Engineer: The target is a phage tail assembly chaperone from Burkholderiales, possibly just one domain of it: MAKLTLQPKPEFKGTVEIPSAGDGLVTIEVTFIHRTKTQLDEFIKTRTGVDDHVSFMDMVSGWDLKDKFNEDNVKLLLENYISAAQVTFQRYVALLVDGKAKN

The starting nanobody, numbered sequentially along its chain, is: QVQLQESGGGLVQAGGSLRLSCAVSGITIRGTFLYWYRQAPGKQRELVAIIFSSDYAFYADSAKGRFTISRDNTKNTVYLQMDNLKPEDTAVYYCNAQKGPDSYWGQGTQVTVSS

Predicted structure:
């Protein structure tokens, strides 16, 4: 019996490797919001002019950091870790499209 | 070091076709995200197409049905096939490669579509 269902879970966990000056790549675990093909195409299409923290919170609904997951703390993450938005987006698409395993 | 070099641009009449190439050296394109952008005079740079690590492709509305992004991992090259070209496609076309936190740009190739 196949394990695949036609209705995937609305969220899934994944890891993101965040570049940290002096520490290399630091891994965090986040909760990603599932998107279908049509939803992902629309998400990508509409990124022009949207702030990184808004896009981040449209992909991510939670994390394993001690800090509370909210807008202020997302802004703080992205301010202090310059590539965090870029690497999170790349990981998000890879998990949705390639089905790559969690590290 | 990493270099991206676009080629294949030029002058073409409306309705014509061009194939852009972006030769990449210094990194392998296997497993990277590859982008085509364009910038017309006086306008902001806009996304045209993305090919993801799995060869899944995204197209901006202006490119859908007319443009095709592809890659050849053995030649370390990404392509943009542009068909049914229109004057509004006139722009400098840039390739961009992203691997983790790193982002690399080419210098661009001019595409001019005459009416």
């Amino acid at each position: 019996m196949a394990k695949l269902t036609l209705q995937p879970k609305p969220e899934f966990k994944g890891t993101v490797e965040i570049p940290s000056a002096g520490d290399g790549l630091v891994t965090i675990e986040v909760t990603f919001i599932h998107r279908t093909k049509t939803q992902l195409d629309e998400f990508i299409k509409t990124r022009t002019g949207v702030d990184d923290h808004v896009s981040f919170m449209d992909m991510v609904s939670g994390w394993d950091l001690k800090d509370k997951f909210n807008e202020d703390n997302v802004k703080l993450l992205l301010e202090n870790y310059i590539s965090a938005a870029q690497v999170t987006f790349q990981r998000y698409v890879a998990l949705l499209v390639d089905g790559k395993a969690k590290n | 070091q990493v270099q991206l070099q676009e080629s294949g641009g030029g002058l073409v009449q409306a309705g014509g076709s061009l194939r852009l190439s972006c030769a990449v050296s210094g990194i392998t394109i296997r497993g990277t995200f590859l982008y085509w952008y364009r910038q017309a005079p006086g306008k902001q740079r806009e996304l045209v197409a993305i090919i993801f690590s799995s060869d899944y492709a995204f197209y901006a509305d202006s490119a859908k049905g007319r443009f095709t992004i592809s890659r050849d991992n053995t030649k370390n090259t990404v392509y943009l096939q542009m068909d049914n070209l229109k004057p509004e496609d006139t722009a400098v076309y840039y390739c961009n490669a992203q691997k983790g936190p790193d982002s690399y740009w080419g210098q661009g190739t001019q595409v001019t579509v005459s009416s």

Analyst: Every structure here is computed, and every binding outcome is inferred from those modelled interfaces rather than measured.

Engineer: The first variant makes the binder edits Phe58Trp, Gln98Arg and Gly100Ser. Phe58 in CDR2 rests against the target's Asp41, Ile44 and Lys45. In CDR3, Gln98 hydrogen-bonds to target Gln90, and the Gly100 backbone to target Gln86 and Gln90.

Analyst: Predicted affinity falls, and the starting design remains the parent sequence. No reliable complex emerges, so the cause could lie with any of these edits.

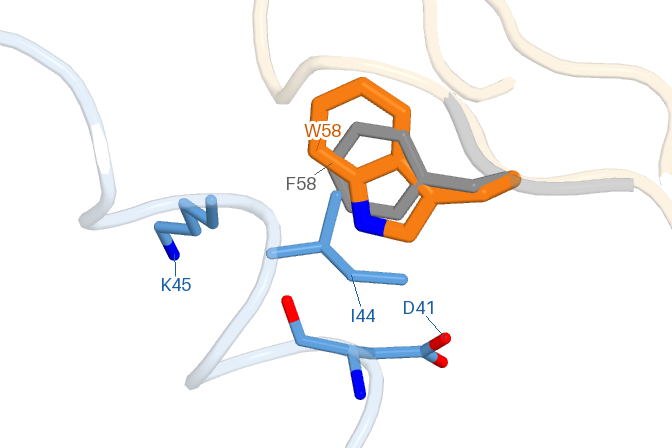
Phe58Trp is overlaid on the earlier pose beside target Asp41, Ile44 and Lys45, with the old side chain gray, the new one orange and target residues blue. Dashes in these pictures mark polar contacts in a single prediction; a bond that most other predictions lack is treated as absent in the text.

Engineer: What about Gly100Ala with Ser103Ile? Gly100 makes those backbone bonds, while Ser103 only grazes target Gln86.

Analyst: The pair is expected to hurt. The binder's placement becomes uncertain. Even a methyl group may crowd a backbone lying so near the target, though Ser103Ile could also be responsible.

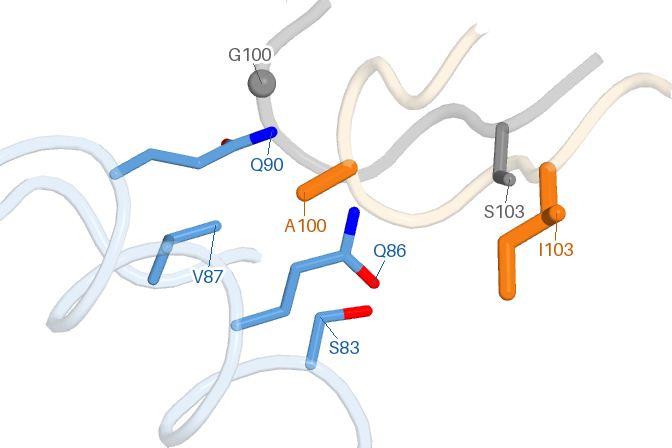
Gly100Ala and Ser103Ile are shown with target Ser83, Gln86, Val87 and Gln90.

Engineer: Next are Phe52Leu and Ser54Gln in CDR2. Phe52 lies against target Ile44 and Val93, and Ser54 hydrogen-bonds to target Asp98.

Analyst: Predicted affinity is about the same, and the parent sequence stays. The binder shifts: Leu52 meets target Val97, Gln54 finds no lasting partner, and binder Tyr56 loses its bond to target Asp41. New packing, including binder Leu47 against target Phe89, may offset the losses.

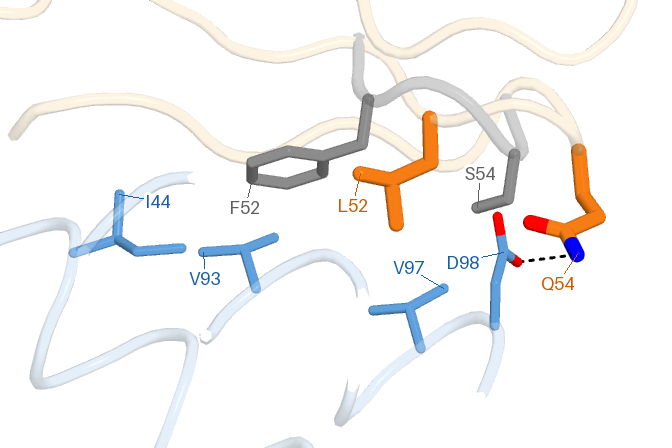
Phe52Leu and Ser54Gln appear with target Ile44, Val93, Val97 and Asp98.

Engineer: And Phe52Tyr with Ser53Ala? Phe52 has that same hydrophobic contact, and Ser53 hydrogen-bonds to target Asp98.

Analyst: This variant is predicted to bind more weakly, with no dependable pose. Alanine lacks serine's hydroxyl, which may matter, but the edits cannot be separated here.

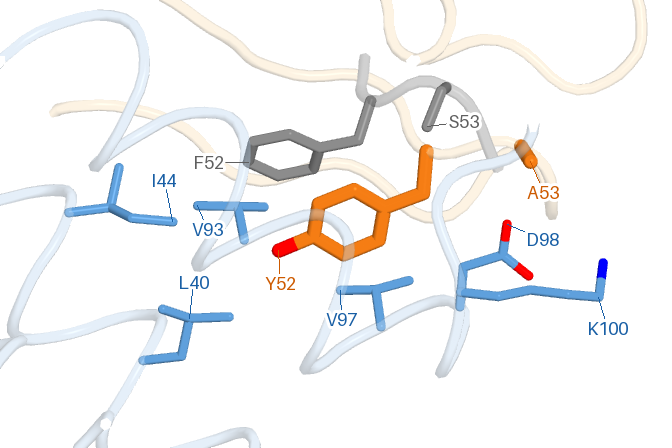
Phe52Tyr and Ser53Ala are shown near target Ile44, Val93, Val97 and Asp98.

Engineer: Consider Gly100Leu and Pro101Tyr. Both old backbones bond to target Gln86, and Pro101 also nestles against target Pro19 and Val87.

Analyst: Predicted affinity drops. The model cannot settle on a complex, possibly because bulky replacements disturb a loop shape that glycine and proline support.

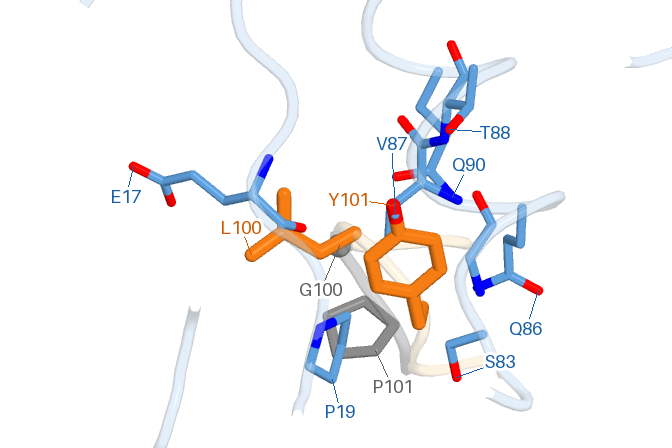
Gly100Leu and Pro101Tyr are overlaid on the earlier pose near target Pro19, Gln86, Val87 and Gln90.

Engineer: How do Tyr35Ala and Gly100Thr fare? Tyr35 in CDR1 brushes target Phe89, and Gly100 bonds to the target's Gln86 and Gln90.

Analyst: They are expected to hurt, leaving the docking unresolved. Branched threonine may fit poorly in glycine's place, and removing the tyrosine ring could unsettle the binder itself.

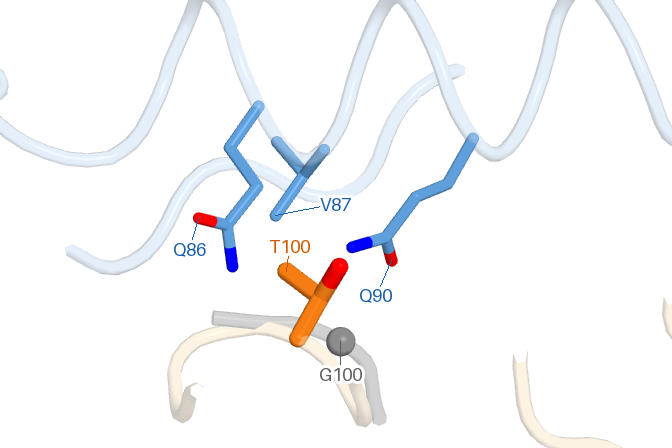
Gly100Thr is overlaid on the earlier pose beside target Gln86, Val87 and Gln90.

Engineer: Then come Phe58Val and Gln98Asn. Phe58 covers target Asp41, Ile44 and Lys45, and binder Gln98 bonds to target Gln90.

Analyst: Weaker binding is predicted, and no trustworthy pose appears. Both replacements are shorter, so either might fall short of its partners.

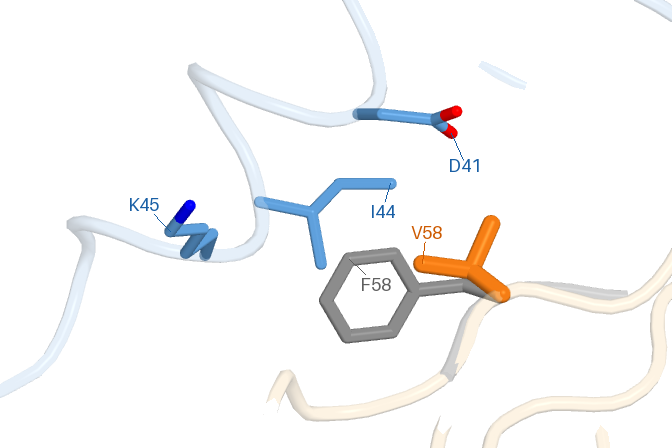
Phe58Val is overlaid on the earlier pose beside target Asp41, Ile44 and Lys45.

Engineer: What of Asp102Gly and Ser103Asn in CDR3? Both old residues touch target Gln86 only lightly.

Analyst: Predicted affinity rises, and this becomes the parent sequence. The Gly102 backbone hydrogen-bonds to target Gln86, while Asn103 stays marginal. Binder Phe33 gains target Phe89 and binder Tyr56 bonds to target Lys37, although binder Gln98 and Pro101 each give up some contact. Glycine's flexibility may let the backbone approach, but neither edit is isolated.

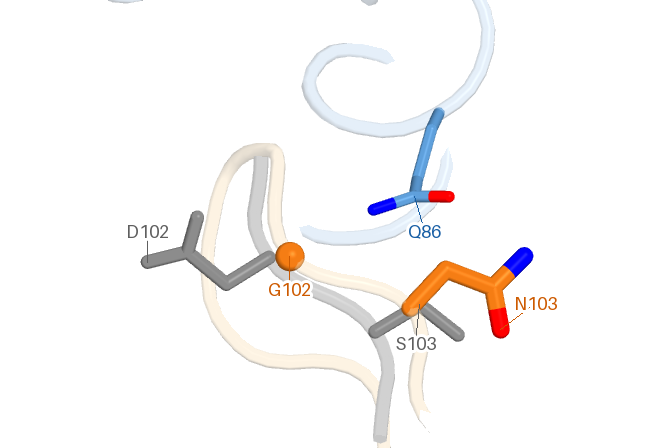
Asp102Gly and Ser103Asn are shown with target Gln86.

Engineer: Now take Asp55Ser, Gly102Asp and Asn103Ser. Asp55 in CDR2 has no consistent target contact, Gly102 has that backbone bond, and Asn103 skims target Gln86.

Analyst: The combination is expected to help and becomes the parent sequence. Ser55 grazes target Val97, the backbone bond at 102 goes, binder Tyr56 reaches target Leu40, and binder Gln98 regains its bond to target Gln90. The CDR3 edits are reversions, so Asp55Ser alone distinguishes this from the start and earns the credit. Removing a negative charge may suit a site containing target Asp41 and Asp98.

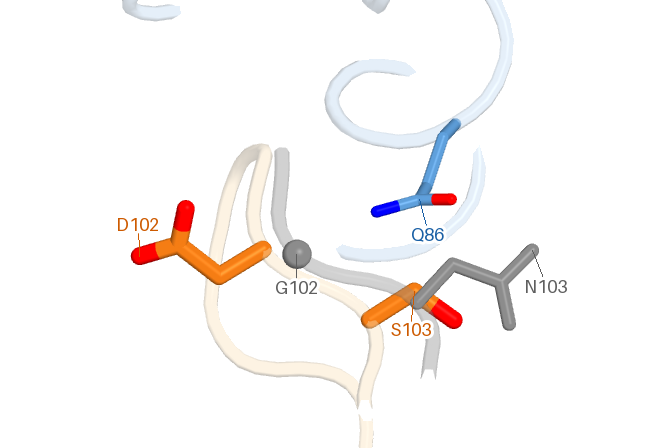
Gly102Asp and Asn103Ser are shown with target Gln86.

Engineer: What happens with Phe33Leu, Phe52Val and Ser53His? Phe33 in CDR1 sits against target Gln90 and Val93. Phe52 meets target Ile44, Phe89 and Val93, and Ser53 now only brushes target Val97 and Asp98.

Analyst: Predicted affinity falls sharply. The binder docks differently, with Leu33 on target Ala94, Val52 on target Val97 and His53 making no stable contact. Losing both rings probably leaves the hydrophobic surface poorly covered.

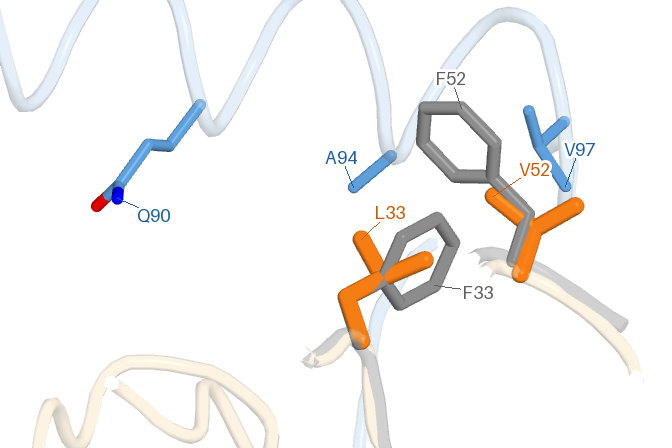
Phe33Leu and Phe52Val are shown near target Gln90, Ala94 and Val97, with the old binder overlaid on the new pose.

Engineer: And Phe52Tyr alone? The phenylalanine still contacts target Ile44, Phe89 and Val93.

Analyst: This is predicted to bind more tightly and is carried forward. Tyr52 lies along target Val93, Ala94, Val97 and Asp98 and hydrogen-bonds to that aspartate. Binder Ile50 and Tyr56 take over target Ile44, while binder Gln98 loses its bond to target Gln90. Tyrosine seems suited to a hydrophobic patch with an acidic edge. Its earlier setback may therefore reflect Ser53Ala, or the Asp55 present then.

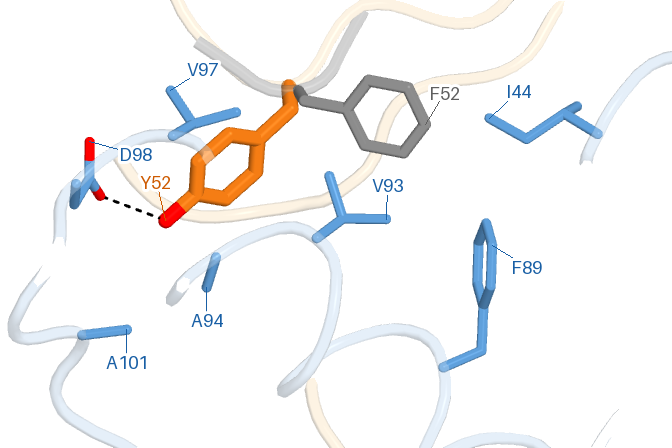
Phe52Tyr is shown with target Ile44, Phe89, Val93, Ala94, Val97 and Asp98.

Engineer: Next are Phe33Leu, Tyr52Phe and Gln98Glu. Phe33 contacts target Gln90 and Val93, Tyr52 bonds to target Asp98, and binder Gln98 skims target Gln86 and Gln90.

Analyst: Together they are expected to hurt. Leu33 keeps those partners and adds target Phe89, and Glu98 leans on target Gln86. Phe52 retains the hydrophobic packing but loses target Asp98, a plausible cost, though the other edits may contribute.

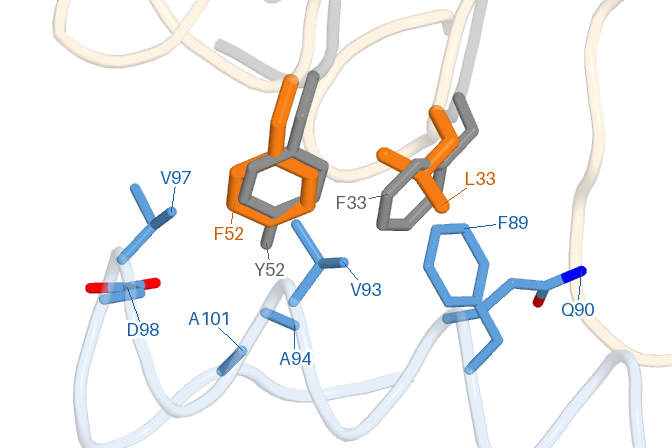
Phe33Leu and Tyr52Phe appear with target Phe89, Gln90, Val93 and Asp98.

Engineer: What about Phe33Lys with Ser53Leu? Phe33 rests on target Gln90 and Val93, and Ser53 just reaches target Val97.

Analyst: Much weaker binding is predicted, with no credible complex. Burying lysine's charge beside a valine is probably costly, although the bulkier Leu53 may also interfere.

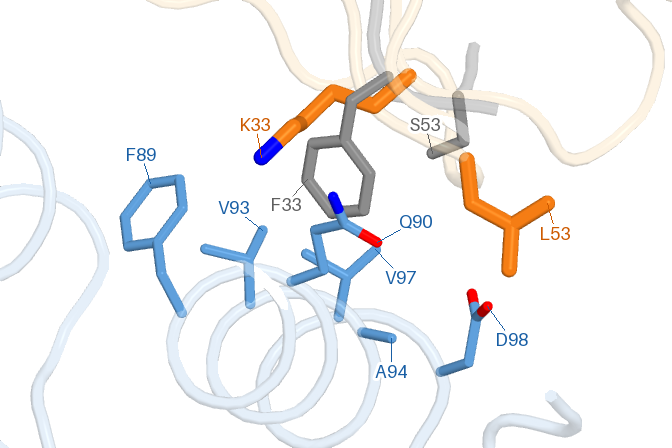
Phe33Lys and Ser53Leu are overlaid on the earlier pose near target Gln90, Val93, Val97 and Asp98.

Engineer: Consider Phe33Tyr, Ala57Gly and Gly100Pro. Phe33 has those same partners, Ala57 in CDR2 grazes target Lys37 and Asp41, and the Gly100 backbone bonds to target Gln86 and Gln90.

Analyst: Predicted affinity drops steeply. The pose moves, with Tyr33 meeting target Ala94 and bonding to target Asp98, which binder Tyr52 loses. Gly57 comes away, and Pro100 makes only faint contacts elsewhere. The tyrosines may compete for the aspartate, and proline lacks the backbone hydrogen that glycine can donate.

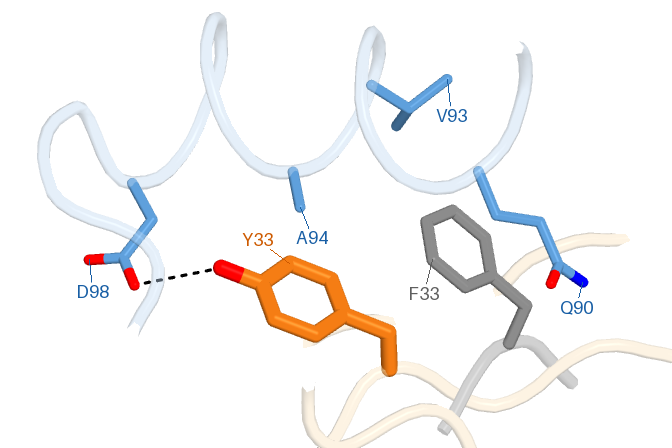
Phe33Tyr is shown with target Gln90, Val93, Ala94 and Asp98.

Engineer: How about Phe58Leu and Asp102Glu? Phe58 lies against target Asp41, Ile44 and Lys45, and Asp102 brushes target Gln86.

Analyst: These are expected to hurt badly. Both replacements keep the same partners, but binder Ile50 loses its packing against target Ile44, as does binder Asp61 against target Lys45. Leucine may support its neighbours less well than a flat ring, though the contacts hardly explain so large a drop.

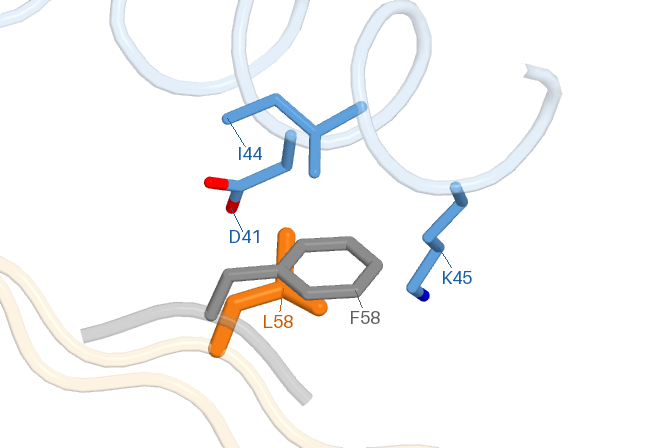
Phe58Leu is shown with target Asp41, Ile44 and Lys45.

Engineer: Then Tyr52Arg and Tyr56His. Tyr52 covers target Val93, Ala94 and Val97 and bonds to target Asp98. Tyr56 touches target Lys37, Leu40, Ile44, Val93 and Val97 and bonds to target Asp41.

Analyst: The variant is predicted to bind far more weakly, and its position is unresolved. Arginine and histidine can pair with aspartates, but probably cannot replace the tyrosines' hydrophobic packing.

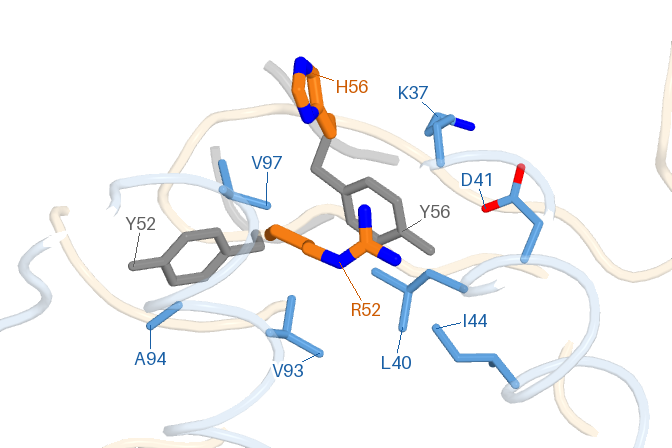
Tyr52Arg and Tyr56His are overlaid on the earlier pose near target Leu40, Asp41, Ile44, Val93 and Val97.

Engineer: What do Phe58Trp and Asp102Gly do together? Phe58 still meets target Asp41, Ile44 and Lys45, and Asp102 grazes target Gln86.

Analyst: Predicted affinity rises, making this the parent sequence. Trp58 keeps those contacts and hydrogen-bonds to the backbone of target Asp41, while the Gly102 backbone bonds to target Gln86. Binder Tyr56 lets go of target Lys37, and binder Pro101 of target Val87. Either new bond could explain the gain. Tryptophan's earlier setback may have come from its companion edits or the different parent sequence.

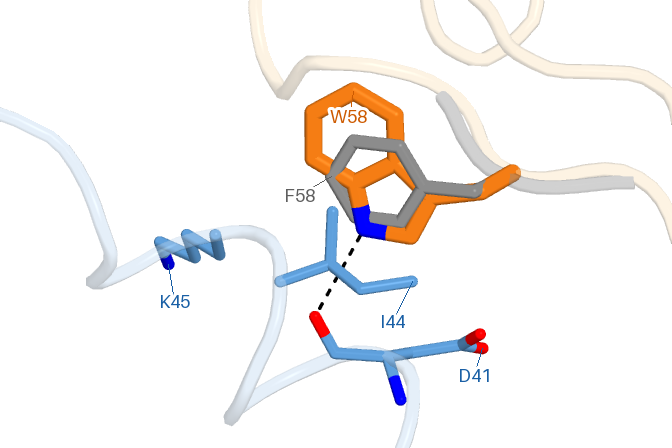
Phe58Trp is shown with target Asp41, Ile44 and Lys45.

Engineer: And Phe33Leu with Gln98Asn? Phe33 contacts target Gln90 and Val93, and binder Gln98 now rests against target Gln86.

Analyst: A large fall in affinity is predicted. Leu33 touches target Val93 and Ala94, while Asn98 hydrogen-bonds to target Gln90. That bond apparently does not make up for the lost ring or the lost contact with target Gln86.

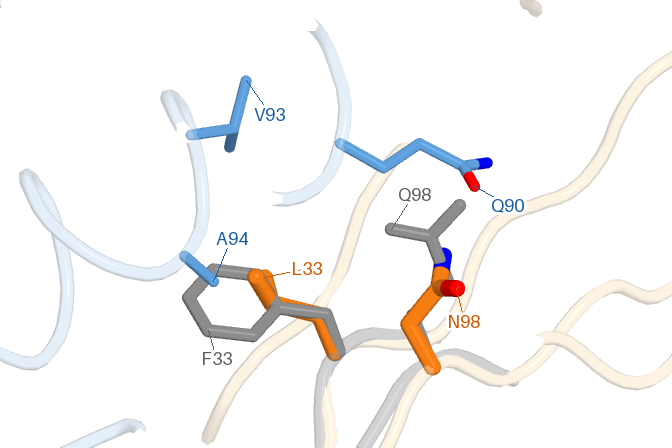
Phe33Leu and Gln98Asn are shown near target Gln90, Val93 and Ala94, with the old binder overlaid on the new pose.

Engineer: What about Phe33Asp alone, replacing the ring that lies against target Gln90 and Val93?

Analyst: It is expected to hurt severely, and no convincing pose remains. The loss belongs to this edit, probably because a short, charged side chain cannot cover a largely nonpolar spot.

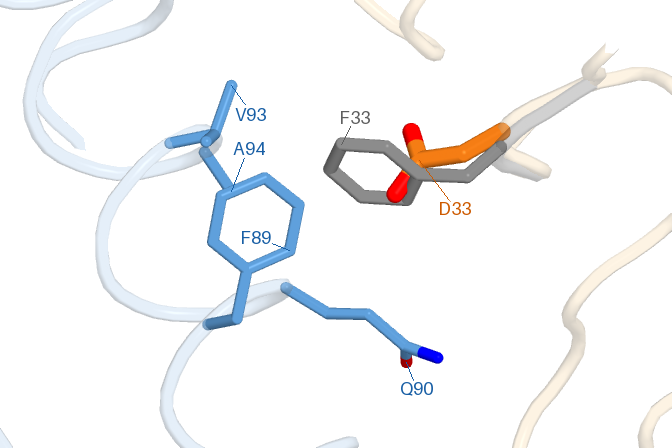
Phe33Asp is overlaid on the earlier pose near target Phe89, Gln90, Val93 and Ala94.

Engineer: Which design comes out best overall?

Analyst: The one carrying Phe52Tyr, Asp55Ser, Phe58Trp and Asp102Gly. It has a confidently modelled interface and is predicted to bind far more tightly than the start: QVQLQESGGGLVQAGGSLRLSCAVSGITIRGTFLYWYRQAPGKQRELVAIIYSSSYAWYADSAKGRFTISRDNTKNTVYLQMDNLKPEDTAVYYCNAQKGPGSYWGQGTQVTVSS

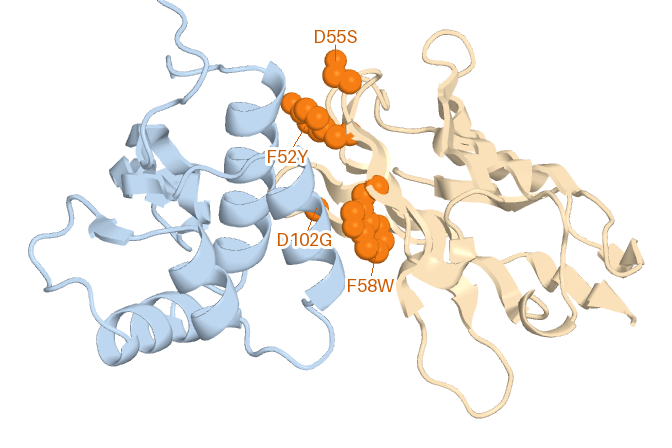
The whole final complex shows the target in pale blue, the binder in pale orange and the side chains that differ from the start as orange spheres.

Engineer: So what does this target want from a binder?

Analyst: The predictions favor aromatic rings across its helices, with hydrogen bonds at the polar edges. Binder Phe33 covers target Gln90 and Val93. Binder Tyr52 spans target Val93, Ala94 and Val97 and bonds to target Asp98, while binder Tyr56 covers target Leu40, Ile44 and Val97 and bonds to target Asp41. Binder Trp58 lies over target Asp41, Ile44 and Lys45, supported by binder Ile50 against target Ile44 and a salt bridge from framework Asp61 to target Lys45. At binder position 55, serine is preferred to aspartate.

In CDR3, the predictions favor Gly100, Pro101 and Gly102, whose backbones bond to target Gln86, with the proline against target Pro19 and binder Gln98 alongside. They disfavor charge at binder position 33 and, more tentatively because those edits never come alone, any other replacement of Phe33, smaller side chains at 58, and anything but glycine at 100.